Nanobody variants against an actinomycete Dps protein

The target is a DNA-binding ferritin-like protein (Dps family) from Actinomycetes, possibly a single domain of it: MAISISDITTKLIGDKKRWRAYKARTASLPTSHRTAVDGIERYLMYTGPSDGDQLMRMLNDLADLFEQSAADATSVRTIVGDDPIAFAEDFKANYGLGSWLSKEQQRLVDAIDEADREQGN

The starting nanobody, numbered sequentially along the chain: EVQLVESGGGLVQPGGSLRLSCAASGFTISDYPVAWYRQAPGKGRELVAGIYLNGNTAYADSVKGRFTISRDNAKNTLYLQMNSLRPEDTAVYYCAAAQTILAIFKDPDHWGQGTLVTVSS

In silico complex, binder last:
């Protein structure tokens, strides 16, 4: 397991152009929103998808959310609620199909679907 | 077909209470972010409250402490308990659902037709 964010970006993303573009977006946020994104980002990097494309999609969606929040003057607490771990888990759930576990789950679903089709269904 | 049907609106005096309901069909309400929005005359729609997959909730600053969002998964229904109502709460209230947390804040996928709440003496 990579033990630093730099190790994770090297292992999963490869081409750091996407990562640097994302970091430029979050660096431009107001201080409160940037602090929140940095914390959520760290959690997601260590717990989230192991697929670099899904990871970058998730992080860019996180940036989209907080850019929108800043533009609307919506507070960080309004977006995240009182349980930031629950928020982060809910947020990442839409990207789980890219992780190794989600890939194995999808492979099982696909196998049963194929078996069903082989029976004429 | 996804459908959201609001009910419970009406005329109430300042300081009063109402409970809004949103009956959902075509999807399981606990699997997706859902929210209440409102639109006052001449204004855009604004977020009132949201509830996420794990039960984590979010509230606009203007209603925090007065309104409570909840859901009954067995009835597939979203609720908004509105206490200590003020004239500025007068609006059409809409139930909304989306596939992702980003979408529920940015551009919800599904809307109800709305229920009117009027707070006046």

Every structure and outcome here is computed rather than measured, with each effect judged by comparing predicted interfaces.

The first step is Asn56Leu in the binder's CDR2, where the asparagine hydrogen-bonds to the backbone of target Val80 and rests against Ala86. In silico, this looks like a severe downgrade. The leucine variant cannot be placed reliably on the target, possibly because a hydrocarbon side chain cannot make that backbone bond.

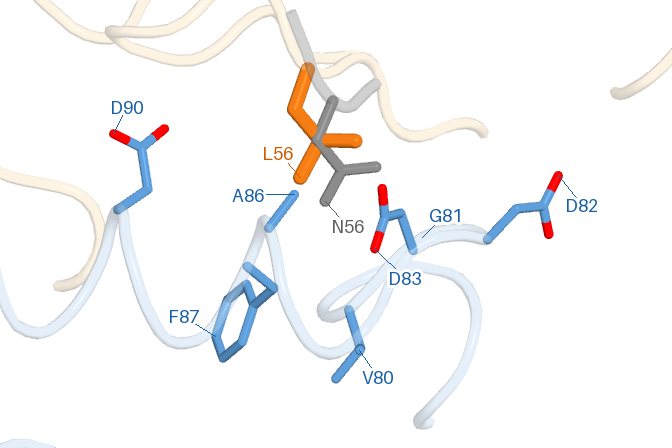
Asn56Leu, with the old side chain in gray, the new one in orange, and target residues including Val80, Asp83 and Ala86 in blue. Here and below, any dashes link polar atoms that lie close in one sampled model; the discussion ignores those that don't recur across predictions.

Asn56Lys replaces the same contacts with a long, positively charged side chain. Predicted association is strongly disfavored relative to the parent sequence. Again no trustworthy pose emerges, which suggests that charge cannot substitute for the short amide, even with target Asp82 and Asp83 nearby.

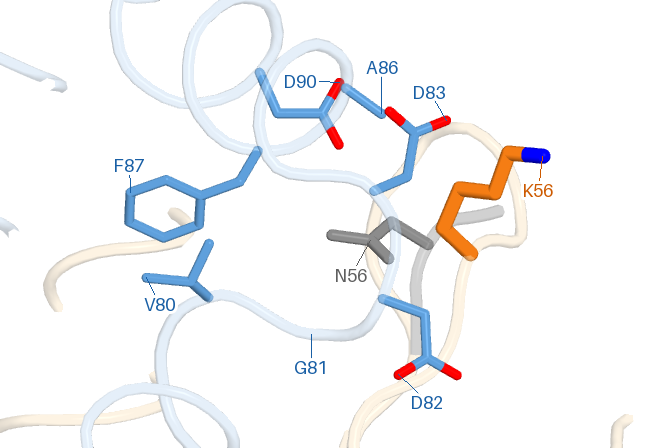
Asn56Lys beside the target stretch from Val80 to Asp83, with Ala86.

Asn54Ser shortens a CDR2 residue that leans on target Asp90 and hydrogen-bonds to it through both backbone and side chain. The nanobody is now predicted to bind much more readily, and this becomes the parent sequence. Serine keeps the bonding without pressing against Asp90, and binder Asn56 gains a bond to the backbone of target Asp83. The smaller donor probably lets the loop settle more comfortably.

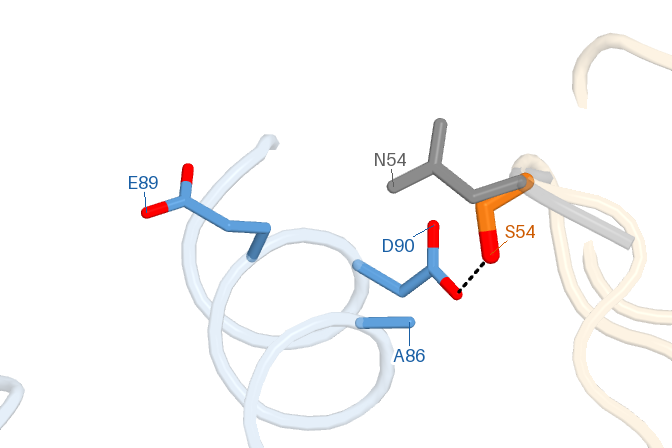
Asn54Ser with target Ala86, Glu89 and Asp90.

Tyr59His alters a CDR2 residue whose backbone bonds to target Thr78. The mutation is about neutral for computed affinity and is not kept. Histidine makes the same bond, as one would expect of a main-chain contact.

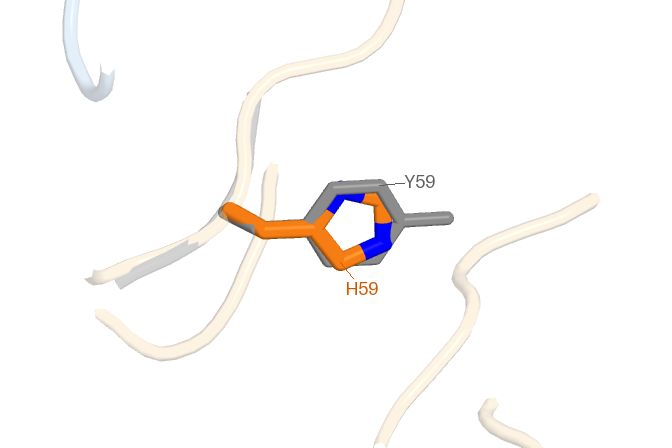
Tyr59His, with no target residue near enough to be drawn.

In CDR3, Leu102Asp replaces a leucine lying against Asp61, Asp64 and Leu65 of a target helix. It seems to diminish predicted affinity sharply, so leucine stays. The aspartate bonds to the backbone of target Leu65, but its charge sits close to both target aspartates, and repulsion is the likely cost. Elsewhere, binder Thr100 meets target Tyr95 and binder Lys106 forms a salt bridge with target Asp64, while the binder's own Asp61 loses a bond to target Ser75.

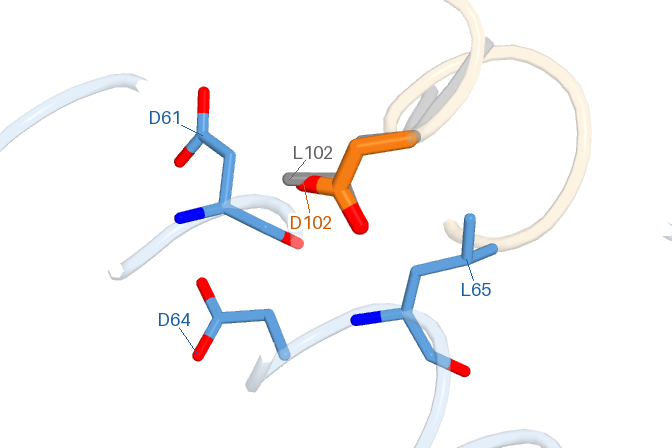
Leu102Asp with target Asp61, Asp64 and Leu65.

Ala58Ser adds a hydroxyl to a CDR2 residue that only grazes target Thr78 and Ile79. It leaves modelled binding about as it is, and alanine is retained. Serine bonds to the Thr78 backbone while binder Asn56 loses its bond to target Asp83, so the changes may offset each other.

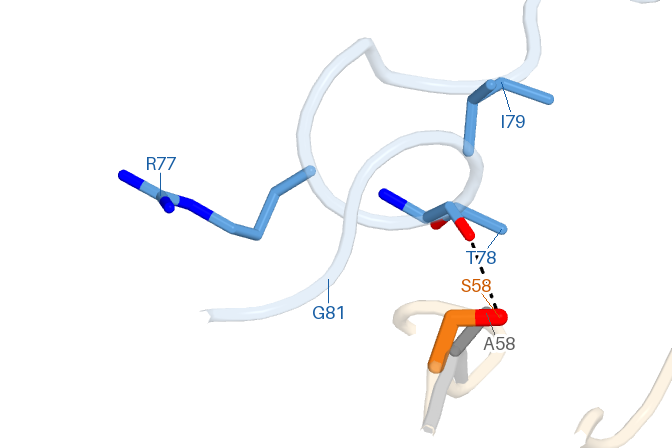
Ala58Ser with target Arg77, Thr78, Ile79 and Gly81.

Thr100Gln/Lys106Gln changes CDR3 residues that rest on target Asn94 and Gln68, respectively. Computationally, the pair looks like a major downgrade and is dropped. There is no dependable pose from which to read new contacts, and neither mutation can be blamed individually.

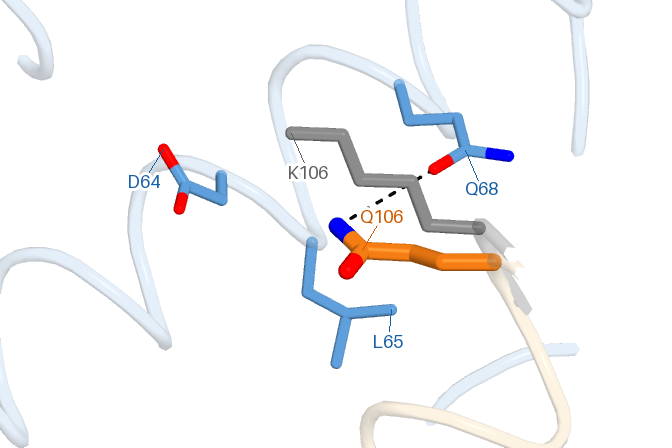
Lys106Gln with target Asp64, Leu65 and Gln68.

Next is Asn56Arg/Gln99Tyr. Binder Asn56 bonds to the backbone of target Val80 and Asp83 and touches Ala86, while the backbone of Gln99, in CDR3, bonds to target Asn94. Modelled association is heavily disfavored against the parent sequence, which stands. Arginine lies against Asp83 and Ala86 and forms a salt bridge with Asp83, but the backbone bonds are gone, and tyrosine only brushes Asn94. Binder Lys106 also pairs with target Asp64. Losing the asparagine's bonds would fit the earlier results at position 56, although Gln99Tyr may contribute.

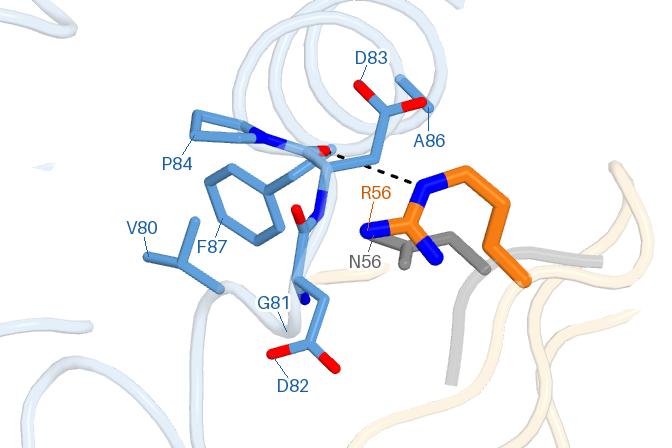
Asn56Arg with target residues including Val80, Asp83 and Ala86.

Leu102Tyr puts an aromatic ring where leucine meets target Asp61, Asp64 and Leu65. This variant is expected to bind less readily and is set aside. Tyrosine keeps those neighbors and hydrogen-bonds to Asp64, and binder Lys106 gains contact with target Leu65 and a bond to Gln68. However, binder Tyr52 comes away from target Phe87, so accommodating the ring may disturb the fit of CDR2.

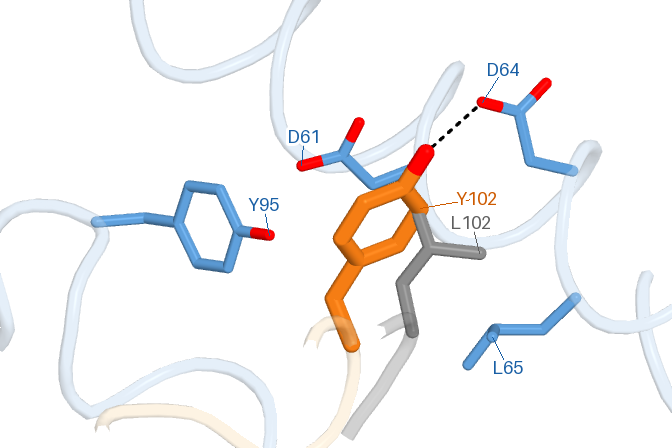
Leu102Tyr with target Asp61, Asp64, Leu65 and Tyr95.

Ser54Met replaces the serine that holds target Asp90 through its backbone and hydroxyl. The mutation greatly reduces predicted affinity, so serine remains. Methionine keeps the backbone bond and lies against Asp90, but the side-chain bond is lost. Nonpolar bulk is probably a poor partner for that carboxylate.

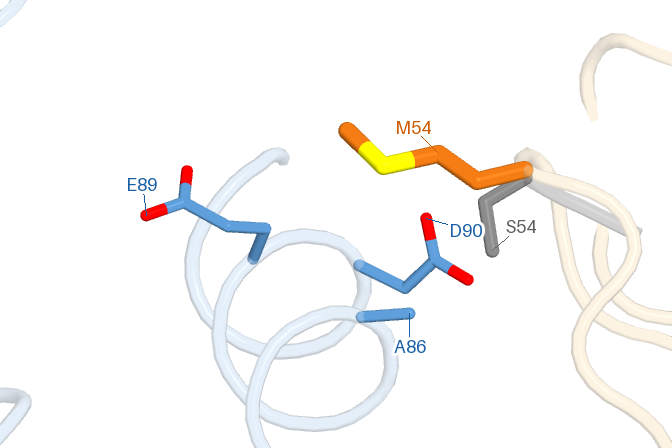
Ser54Met with target Ala86, Glu89 and Asp90.

Tyr59Arg returns to the residue whose main chain bonds to target Thr78. It seems to leave computed affinity intact and is not carried forward. The bond persists, as it does with histidine, suggesting that this side chain matters little.

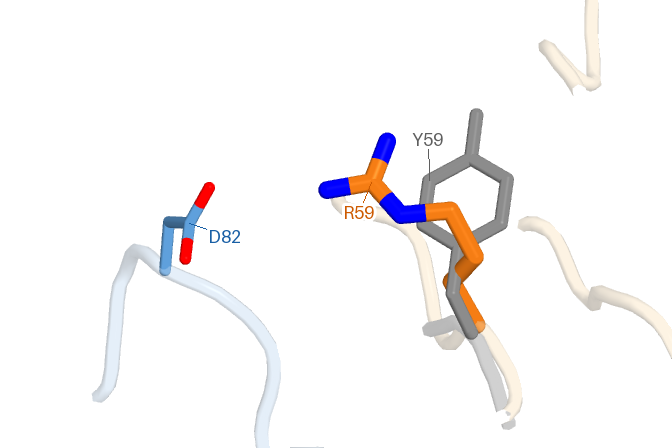
Tyr59Arg with target Asp82.

Ala58Val enlarges the alanine that just reaches target Thr78 and Ile79. Its predicted effect is to strengthen binding, and it joins the parent sequence. Valine sits against Thr78, plausibly supplying nonpolar contact that neither alanine nor serine offers. Binder Asn56 loses its bond to target Asp83, so that particular bond appears dispensable.

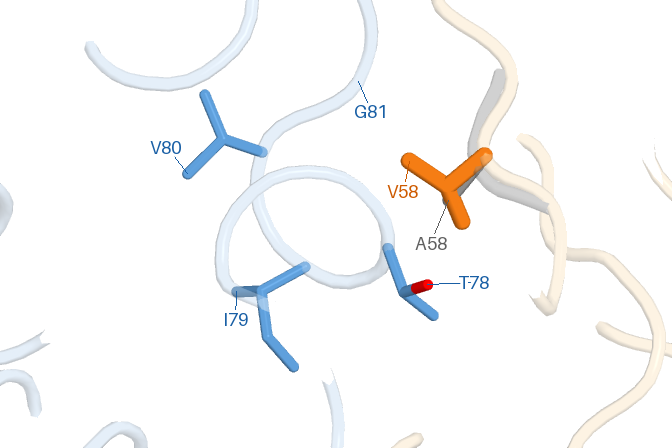
Ala58Val, with the old binder laid onto the new pose, beside target Thr78, Ile79, Val80 and Gly81.

Leu53Pro/Phe105His changes a CDR2 leucine that skims target Asp90 and Ala93, and a CDR3 phenylalanine seated on target Leu65 and Ile79. In silico this looks like an upgrade, and both mutations are carried forward. Proline rests against Asp90, histidine keeps the phenylalanine's partners, and binder Asn56 regains its bond to target Asp83. Proline may steady the loop, and histidine may suit the acidic surroundings, but their contributions cannot be separated.

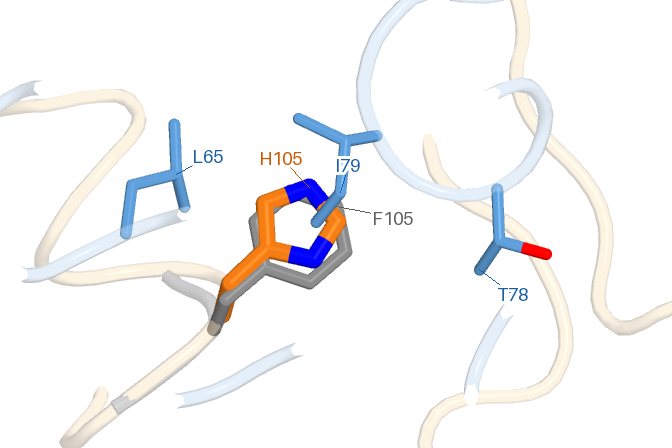
Phe105His with target Leu65, Thr78 and Ile79.

Tyr52Ile/Gln99Thr replaces a CDR2 tyrosine that bonds to the backbone of target Ile79 and lies across Phe87 and Asp90, along with a glutamine now only lightly touching target Asn94. Predicted association is far less favorable than for the parent sequence, and neither is kept. Thr99 bonds to Asn94 through its backbone, but Ile52 retains only the Asp90 contact, and binder Asn56 lets go of target Asp83. The missing ring and hydroxyl are the likelier cause, though the pair does not isolate them.

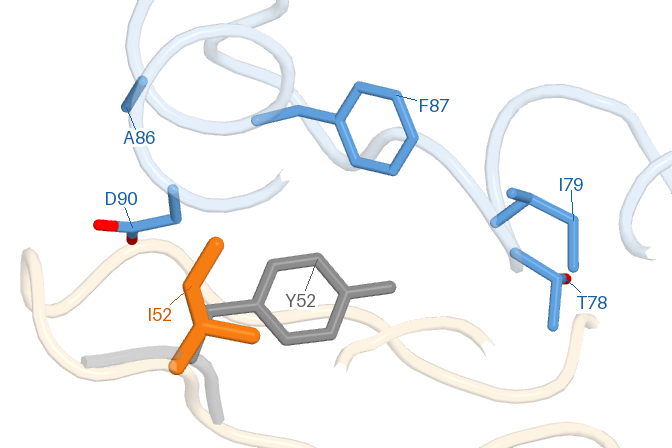
Tyr52Ile with target residues including Ile79, Phe87 and Asp90.

Ser54Tyr exchanges the small residue bonded to target Asp90 for a much longer one that also bears a hydroxyl. The nanobody is predicted to bind less readily, and serine stays. Tyrosine spreads over target Ala86, Glu89 and Asp90 and keeps the backbone bond, but the added surface apparently does not repay the lost side-chain bond.

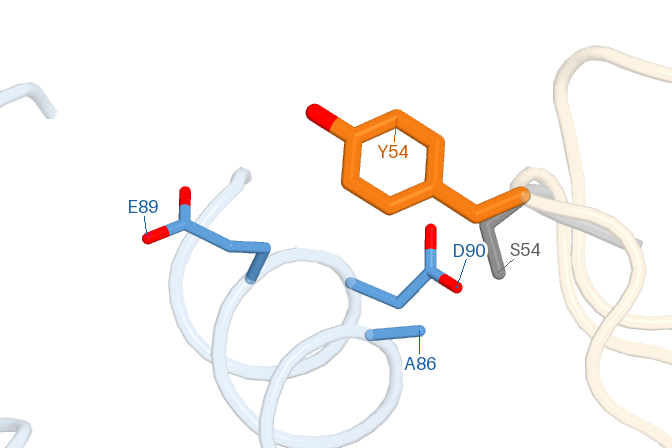
Ser54Tyr with target Ala86, Glu89 and Asp90.

The best design of the series carries Leu53Pro/Asn54Ser/Ala58Val/Phe105His, has a confidently modelled interface, and is predicted to bind far better than the start: EVQLVESGGGLVQPGGSLRLSCAASGFTISDYPVAWYRQAPGKGRELVAGIYPSGNTVYADSVKGRFTISRDNAKNTLYLQMNSLRPEDTAVYYCAAAQTILAIHKDPDHWGQGTLVTVSS

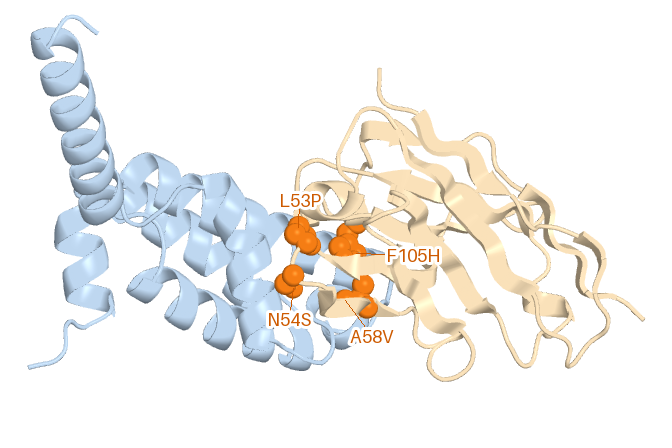
The whole final complex, with the target in pale blue, the binder in pale orange, and side chains that differ from the start as orange spheres.

Against this target, the predictions favor a CDR2 with closely fitted hydrogen bonds. Binder Tyr52 offers a ring to target Phe87 and a hydroxyl to the Ile79 backbone, and binder Asn56 offers a short amide to the target backbone around Val80. Position 54 does best with a small donor for target Asp90, serine outranking asparagine, methionine and tyrosine. Valine is preferred at 58, against target Thr78, while position 59 works through its backbone and tolerates histidine or arginine. Binder Pro53 and His105 are supported only as a pair.

In CDR3, the favored design relies on packing: binder Ile101, never varied, lies against target Phe87, Asp90 and Phe91, binder Leu102 against the helix at target Leu65, and the ring at 105 against target Leu65 and Ile79. Binder Thr100 and Lys106 are best retained, though they are tested only together. The predictions argue against an acid or a large ring at 102, bulk at 54, and leucine or a long basic residue at 56. They also caution against trusting a new salt bridge or extra contact surface when it comes at the expense of the CDR2 hydrogen bonds to target Val80 and Asp90.